# Antibody Fv variants against an RNase III domain-containing protein

Target, an RNase III domain-containing protein from Myxococcota (possibly a single domain; residues unprefixed): MIDLRQRSVRTLAWLGDVEFEREVRFRLARRGDFSTDRLDSMKSRIVRAEAQARLLERILPELRADELALVQRGRNAAPPAARRGKGRSTREYRAATGLEALIAGWCIDEVSGRARFDALLGPLLDEAITDALAADARRPRRG

Starting Fv (heavy chain H: and light chain L:, each numbered sequentially): VH: QVQLVQSGAEVKKPGSSVKVSCKASGGSFSNYYVHWVRQAPGQGLEWIGRIDPEDGDTNYNQKFKGRATITADKSTSTAYMELSSLRSEDTAVYYCARNWGRYHDALGYWGQGTLVTVSS VL: QIQLTQSPSSLSASVGDRVTITCSASSSISFLYWYQQKPGKAPKAWIYYADFLASGVPSRFSGSGSGTDYTLTISSLQPEDFATYYCQQSDSLPLTFGGGTKVEIK

The predicted pose of the binder on its target:
């Protein structure tokens, strides 16, 4: 049996990126029958690095030691050469990588990972999706 | 918004006891440890102990074991620290603090402090 | 008990200077925090888990380190950063603090 937890944290974040987007897309699709342009706009508000950084901040107090260690590995993965132009976007990119690594860790943990995702991120995603729907409803309507 | 409000300053004689209160609001009281930390004038921070308000379980710094008693009252969301057999070396500001999260003792929220002065 | 040694115990610096404060643990730890305290006030949580800034902390602050050696850095010192900074570990009881680093304006 291949233990995916032994892969590089960049590989884990790469896996977590798609798993997070999958969760968001399915949750949006369950809320209504929207055009793909509207779905993509709402999805982008939730999956961008700035939004993922805020999600990580909100769950950070409730992470266990192993979960926090994985987040820290993801955050520390940025290459030294990418330090030019550092600032808020660099910090947010690192945070998003940390959250994605954590999500991958939960996906790999077939025993308890789903329950951890649902407990920590589930309510926050429902909140973010409700906010995105409200913002979409305020857009000018065109046939 | 979590807030911790402590009882007022006290002046005590050597050999007596003091009991400081810490009332919490704006968050779950029973889900997080409450800690007591003191700071003598011009000095650093010293951990006294903590209590789990849910079941009353406590841990003390060995330096204070036998003299410090930490309690909590869930019905009033109030923690207490009592220090007995006071000496002049116990003159300090006493702080309560609550954990930021459940799994690690990061002291995320602090009371305003209570000055206890021990003099003859 | 895990002892934390902060260095320096005090420093004077000018507005705009880069300031670095160190915290060394007597044994390897995983959970290190920083607090800022101004005279007459309670400490404030400043940095969690070595490098996560608390809410509202300016981005000129950063933390780093692992194991036994940790740092707090202020990239460009501002007048409001005049304070004493303490590190704290939570790997084992009793909780312990570093002796503090007082940052003064030159």
């Amino acid at each position: 049996m291949i233990d995916l937890r032994q892969r590089s944290v960049r590989t884990l974040a790469w896996l977590g990126d798609v798993e997070f987007e999958r969760e968001v897309r399915f949750r949006l699709a369950r809320r209504g029958d929207f055009s793909t342009d509207r779905l993509d706009s709402m999805k982008s508000r939730i999956v961008r690095a700035e939004a993922q950084a805020r999600l990580l901040e909100r769950i950070l107090p409730e992470l266990r030691a192993d979960e926090l260690a994985l987040v820290q590995r993801g955050r520390n993965a940025a290459p030294p050469a990418a330090r030019r132009g550092k600032g808020r976007s660099t910090r947010e990119y690192r945070a998003a990588t940390g959250l994605e690594a954590l999500i991958a860790g939960w996906c790999i943990d077939e025993v308890s990972g789903r329950a951890r995702f649902d407990a920590l991120l589930g309510p926050l995603l429902d909140e973010a999706i409700t906010d995105a729907l409200a913002a979409d409803a305020r857009r000018p309507r065109r046939g | 918004q979590v807030q911790l409000v402590q009882s007022g300053a006290e002046v005590k004689k050597p050999g007596s006891s003091v009991k400081v209160s810490c009332k919490a609001s704006g968050g779950s009281f029973s889900n997080y440890y409450v800690h007591w930390v003191r700071q003598a004038p011009g000095q650093g921070l010293e951990w006294i102990g903590r209590i789990d308000p849910e079941d009353g379980d406590t841990n003390y710094n060995q330096k204070f074991k036998g003299r410090a008693t930490i309690t909590a009252d869930k019905s009033t969301s109030t923690a207490y620290m009592e220090l007995s057999s006071l000496r002049s070396e116990d003159t300090a500001v006493y702080y309560c603090a609550r954990n930021w999260g459940r799994y690690h003792d990061a002291l995320g929220y602090w009371g305003q402090g209570t000055l206890v002065t021990v003099s003859s | 008990q895990i002892q934390l040694t902060q260095s320096p115990s005090s420093l004077s610096a000018s507005v705009g200077d880069r300031v670095t404060i160190t915290c060394s643990a007597s044994s390897s730890i995983s959970f290190l925090y920083w607090y800022q305290q101004k005279p007459g006030k309670a400490p404030k949580a400043w940095i969690y888990y070595a490098d996560f800034l608390a809410s509202g902390v300016p981005s000129r602050f950063s933390g780093s380190g692992s194991g036994t050696d940790y740092t707090l850095t202020i990239s460009s010192l501002q007048p409001e950063d005049f304070a004493t900074y303490y590190c704290q570990q939570s790997d084992s009881l009793p909780l312990t603090f570093g002796g503090g680093t007082k940052v003064e304006i030159k």

All structures and effects on binding are a prediction model's estimates, presumably reasonable but not measured.

1. L:D51V in CDR-L2 improves predicted binding over the starting design, and this variant becomes the current lead. The aspartate forms a hydrogen bond with target Q72 and a salt bridge with R75, whereas valine simply rests against R75. Framework residues L:S59 and L:F61 also gain backbone hydrogen bonds to target R91. The Fv may settle differently with a small nonpolar residue here, gaining more than the polar contacts provided.

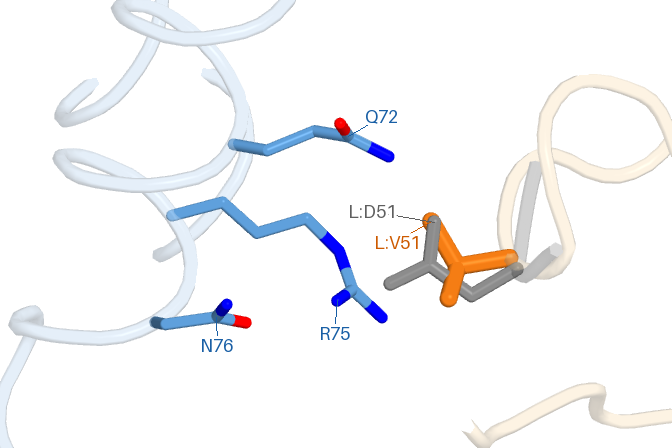
L:D51V beside target Q72, R75 and N76, with the old side chain gray, the new one orange and target residues blue. Here and below, any dashes link polar atoms that lie close in one sampled model; the text counts only contacts that most of the models share.

2. H:Y32I/L:F52W makes the modelled interaction much weaker, and neither substitution is kept. In the current lead, H:Y32 in CDR-H1 hydrogen-bonds to target E62, and L:F52 in CDR-L2 lies against L60, Q72 and R75. The variant cannot be placed reliably on the target. Isoleucine has no hydroxyl to offer E62 and tryptophan needs more room, but this pair does not separate the two effects.

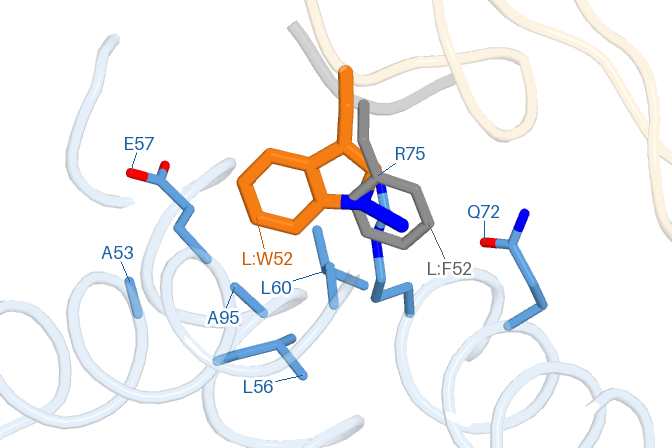
L:F52W with target A53, L56, E57, L60, Q72, R75 and A95.

3. With H:G101K/L:V51W, computed binding goes down sharply, so the current lead stands. H:G101 in CDR-H3 only grazes target P61 and E62, while L:V51 leans on R75. No dependable binding geometry emerges for the variant. Both substitutions add considerable bulk, so crowding is plausible, and losing glycine could also restrict the shape of CDR-H3.

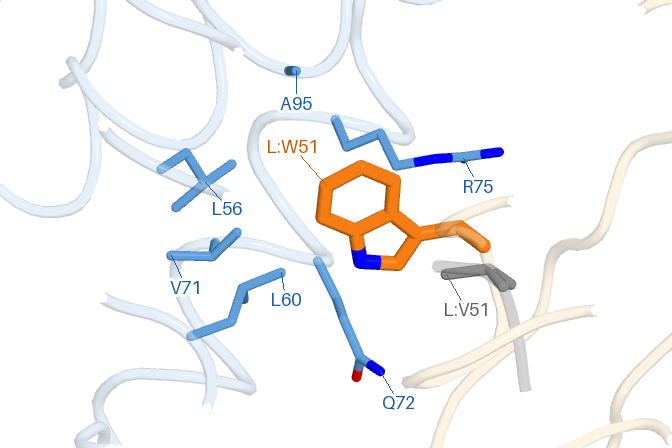
L:V51W among target L56, L60, V71, Q72, R75 and A95.

4. The H:R102S/L:L53W variant is far less likely to bind, by the model, and is set aside. In the current lead, H:R102 in CDR-H3 makes only glancing contact with target P61 and E62, and L:L53 in CDR-L2 sits against R91. The new contacts are uncertain. Removing a positive charge near E62 or forcing a large ring against R91 could each be responsible.

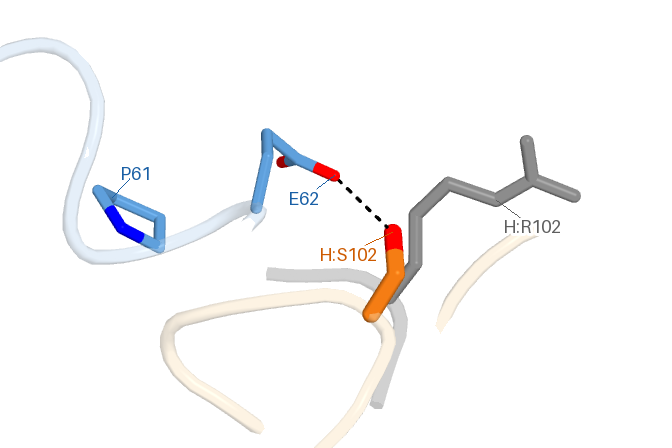
H:R102S next to target P61 and E62.

5. H:V34I/H:Y103T greatly reduces predicted binding and is not carried forward. H:V34 in CDR-H1 has no consistent contact with the target, whereas H:Y103 in CDR-H3 lies across target loop residues E62 and R64. The model finds no convincing placement for the variant. Threonine is probably too short to cover the same surface, although an indirect effect of H:V34I cannot be excluded.

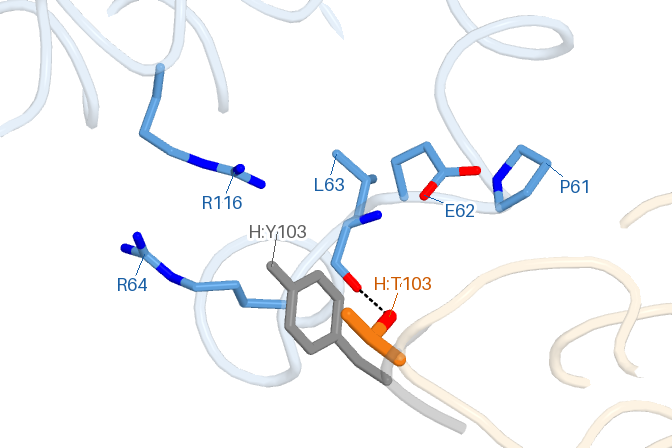
H:Y103T with target P61, E62, L63, R64 and R116.

6. With L:F31M/L:S55F, the modelled interaction gets stronger, and both substitutions enter the current lead. In CDR-L1, L:M31 touches target L68 just as the phenylalanine does. At L:55 in CDR-L2, neither serine nor phenylalanine steadily contacts the target. Flexible methionine may fit the helical L68 more comfortably, but the contacts do not explain the gain or show which substitution produces it.

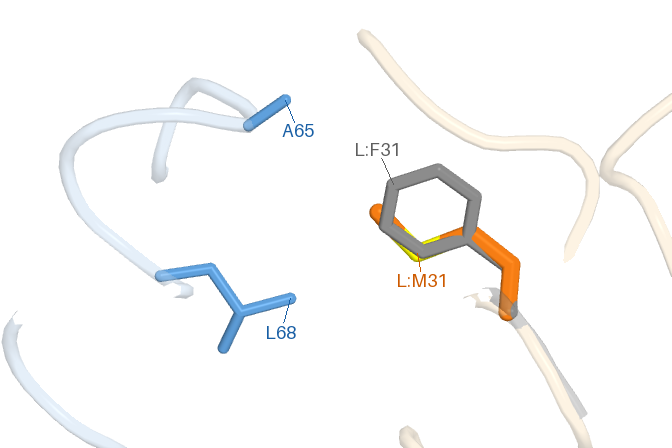
L:F31M beside target A65 and L68.

7. H:Y32H/L:F52M sends computed binding steeply down, leaving the current lead in place. The substitutions affect the hydrogen bond from H:Y32 to target E62 and the packing of L:F52 against L60, Q72 and R75. No trustworthy complex shows what replaces these contacts. Histidine may not reach as far as the tyrosine hydroxyl, and methionine lacks a flat aromatic face; either could matter.

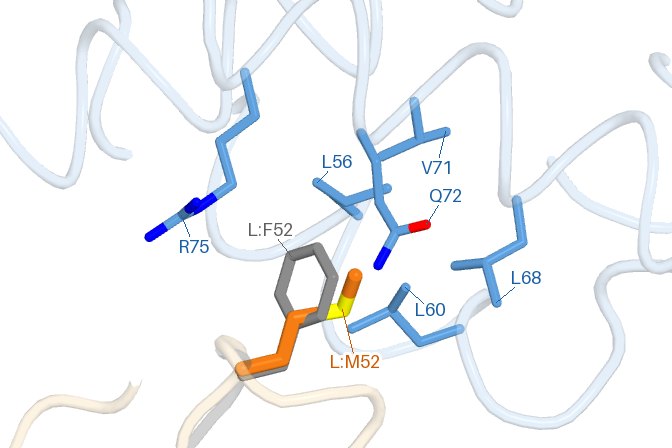
L:F52M, laid onto the earlier design's pose, with target L56, L60, L68, V71, Q72 and R75.

8. For L:V51W/L:F52I, predicted binding is much reduced, and the pair is dropped. L:W51 reaches further than valine, touching target V71, Q72 and R75 and hydrogen-bonding to Q72. L:I52, however, retains only L60 of the phenylalanine's partners. Also lost are the contacts of H:H104 with A65 and L:M31 with L68, and the hydrogen bond from L:Y49 to the L60 backbone. Moving the bulk from L:52 to L:51 appears to unseat other parts of the interface.

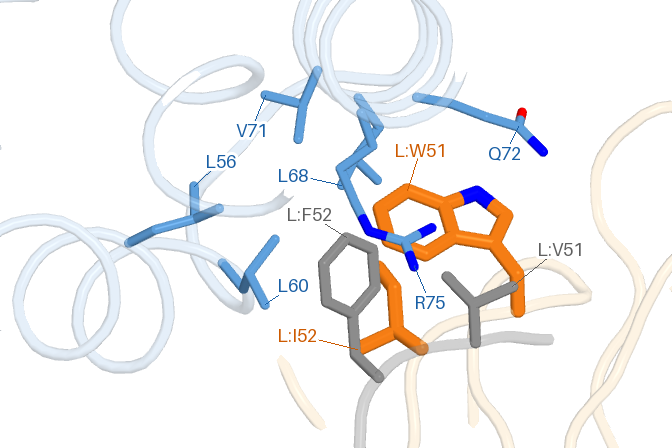
L:V51W/L:F52I with target L56, L60, L68, V71, Q72 and R75.

9. H:G101W/L:F52V leaves the Fv much less likely to bind, by the model, and the current lead is retained. Beforehand, H:G101 just brushes target P61 and E62, and L:F52 spans L60, Q72 and R75. Afterwards, the position of the Fv is unresolved. Valine probably covers too little of the helical surface, while tryptophan may not fit where CDR-H3 has glycine.

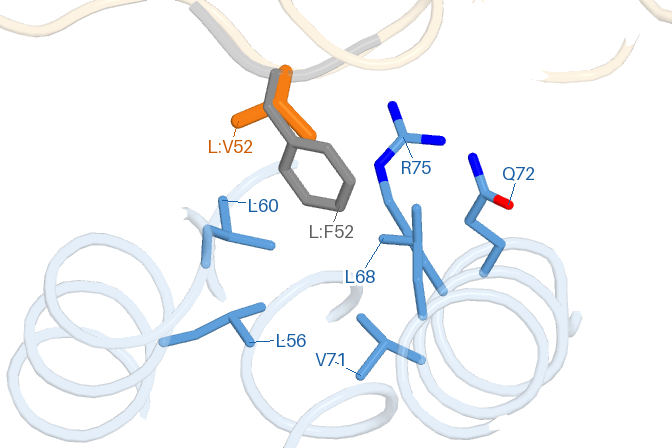
L:F52V, superimposed on the earlier design's pose, with target L56, L60, L68, V71, Q72 and R75.

10. With H:V34M/L:F52W, computed binding goes up, making this variant the current lead. L:W52 keeps the packing against target L60 and R75, extends it to L56, V71 and A95, and hydrogen-bonds to Q72. An indole suits such a site, offering a broad nonpolar face and an NH donor. H:M34, like the valine, has no regular target contact. Tryptophan is thus the likelier contributor, though it is not tested alone. The contrast with trial 2 could reflect harm from H:Y32I there, or support here from H:V34M or L:F31M/L:S55F.

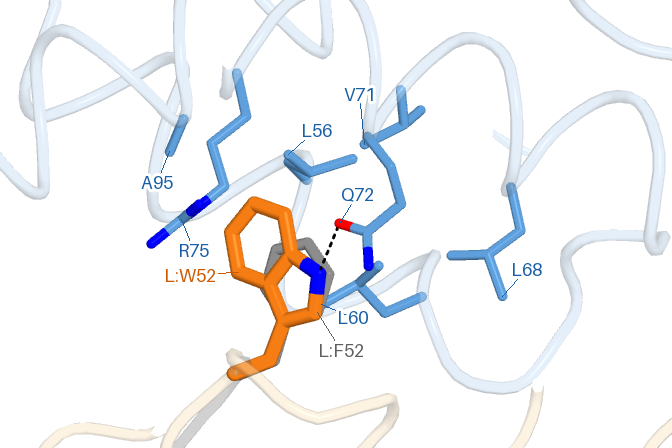
L:F52W among target L56, L60, L68, V71, Q72, R75 and A95.

11. H:H104P/L:W52F weakens the modelled interaction severely and is not adopted. In the current lead, H:H104 in CDR-H3 hydrogen-bonds to the backbone of target L63 and touches A65. The variant has no reliable bound arrangement. Proline cannot donate a hydrogen bond and constrains the loop, while phenylalanine lacks the reach of L:W52 and its donor for Q72. Both may contribute.

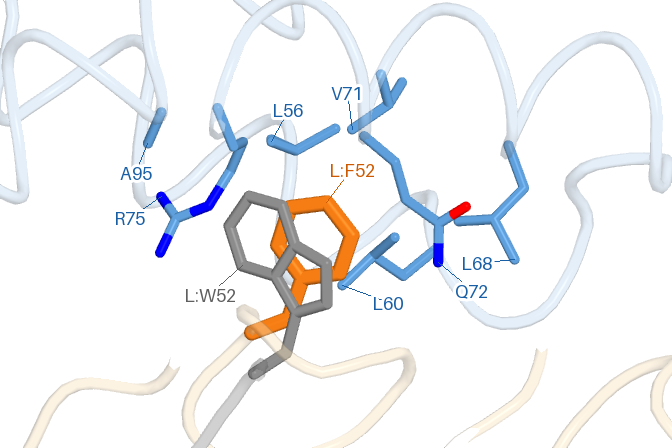
L:W52F with target L56, L60, L68, V71, Q72, R75 and A95.

12. L:W52I alone reduces predicted binding by a wide margin, so tryptophan stays. L:W52 engages target L56, L60, V71, Q72, R75 and A95, whereas the isoleucine variant yields no credible complex. This single substitution shows that hydrophobic character is not enough for the model. A shorter, branched side chain presumably cannot span these helical residues, and it cannot hydrogen-bond to Q72.

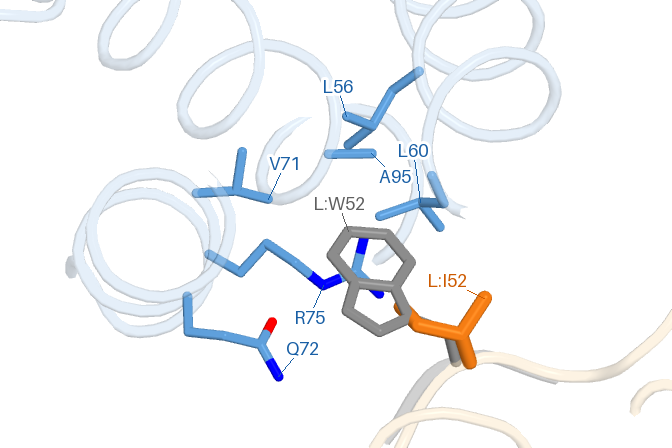
L:W52I beside target L56, L60, V71, Q72, R75 and A95.

13. After H:R102N, computed binding falls heavily, and the current lead keeps its arginine. H:R102, marginal in the design used for trial 4, now forms a salt bridge with target E62. With asparagine, the model cannot settle on a placement. The shorter, neutral amide cannot make that ion pair, which suggests a need for charge and reach and is consistent with the H:R102S variant.

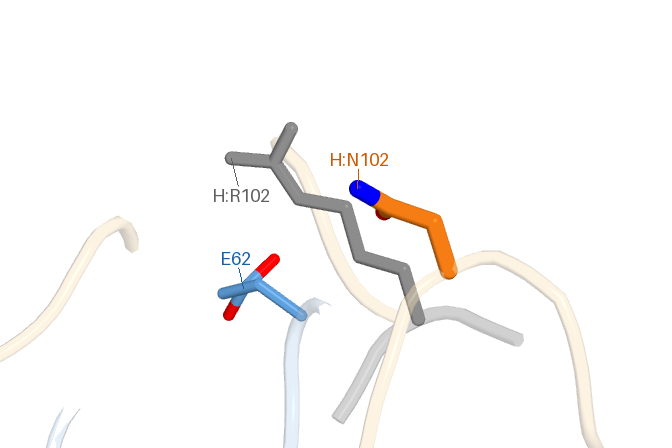
H:R102N next to target E62.

14. H:W100F/L:W52F makes binding far less likely, by the model, so both tryptophans remain. H:W100 in CDR-H3 covers target L60 and P61, and L:W52 meets L60 and the surrounding helical residues. The contacts of the two phenylalanines cannot be assigned with confidence. Smaller rings probably bury less of this nonpolar patch, although the share due to H:W100F is unknown.

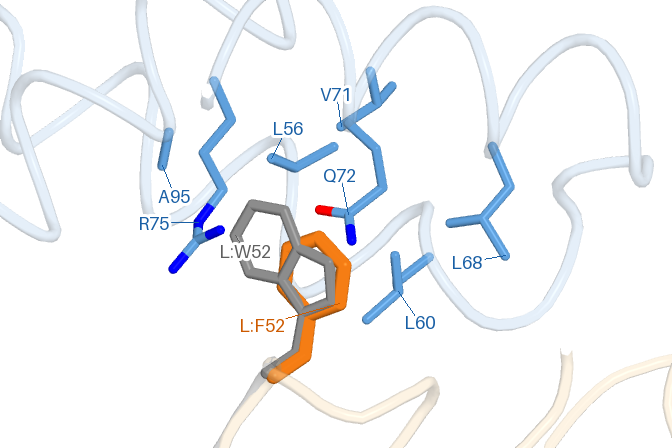
L:W52F amid target L56, L60, L68, V71, Q72, R75 and A95.

15. With L:Y49K in CDR-L2, the modelled interaction gets far weaker, and the current lead is unchanged. L:Y49 nestles against target L60 and L68, hydrogen-bonds to the L60 backbone, and uses its own backbone to bond with Q72. The lysine variant has no well-defined bound position. A flexible, charged side chain is probably a poor replacement for a ring lying against two leucines.

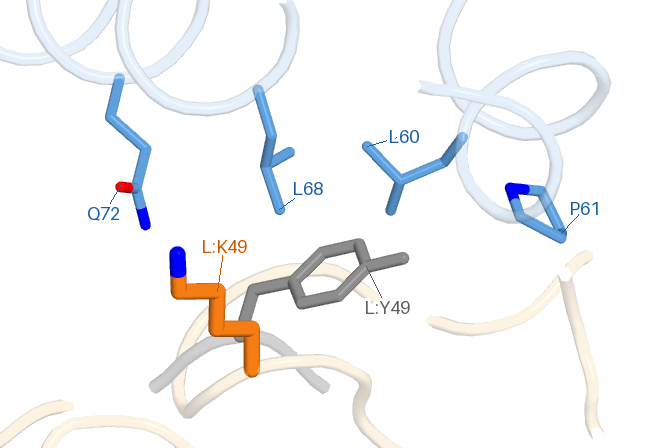
L:Y49K with target L60, P61, L68 and Q72.

16. H:H104I sharply reduces predicted binding, and histidine is retained. Isoleucine still touches target A65 and adds L68, but gives up the hydrogen bond to the L63 backbone. Elsewhere, H:R102 gains a backbone-to-backbone hydrogen bond with P61, while L:Y49 loses both its packing and its hydrogen bond at L60, and L:W52 loses V71. The histidine's polar contact may help align both chains on the target.

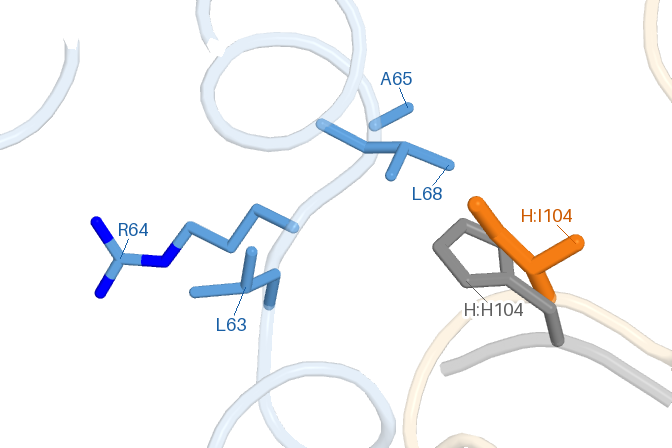
H:H104I beside target L63, R64, A65 and L68.

The best design overall is the trial 10 variant, which carries H:V34M/L:F31M/L:D51V/L:F52W/L:S55F. Its predicted binding is greatly improved over the start, and its interface is modelled with confidence.

Final sequence: VH: QVQLVQSGAEVKKPGSSVKVSCKASGGSFSNYYMHWVRQAPGQGLEWIGRIDPEDGDTNYNQKFKGRATITADKSTSTAYMELSSLRSEDTAVYYCARNWGRYHDALGYWGQGTLVTVSS VL: QIQLTQSPSSLSASVGDRVTITCSASSSISMLYWYQQKPGKAPKAWIYYAVWLAFGVPSRFSGSGSGTDYTLTISSLQPEDFATYYCQQSDSLPLTFGGGTKVEIK

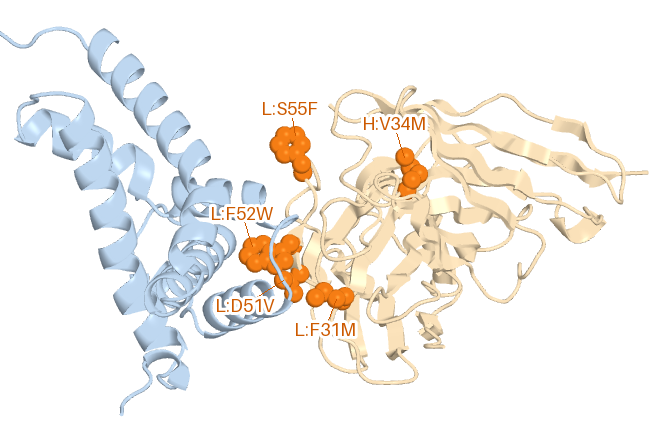
The whole final complex, with the target pale blue, the binder pale orange and side chains that differ from the start as orange spheres.

Against this target, the predictions favor aromatic coverage of the helical patch around L60. Tryptophan at L:52 combines broad packing with a hydrogen bond to Q72, and tyrosine at L:49 contacts both L60 and L68. Each has support from a single substitution. H:W100 extends the coverage to P61. Alongside them, valine is preferred to aspartate at L:51 despite the lost salt bridge, L:M31 meets target A65 and L68, and L:L53 and the backbones of L:S59 and L:F61 hold R91. H:M34 and L:F55 are carried along without a demonstrated role of their own.

Along the target loop from P61 to R64, the predictions favor polar partners: a long, positive side chain at H:102 for E62, and histidine at H:104 for the L63 backbone. Tyrosines at H:32 and H:103 and glycine at H:101 also look worth keeping, although their evidence, like that for H:W100, comes only from paired substitutions. The predictions argue against a smaller residue at L:52, lysine at L:49, a short neutral residue at H:102 and a nonpolar one at H:104, and more tentatively against added bulk at H:101, L:51 or L:53.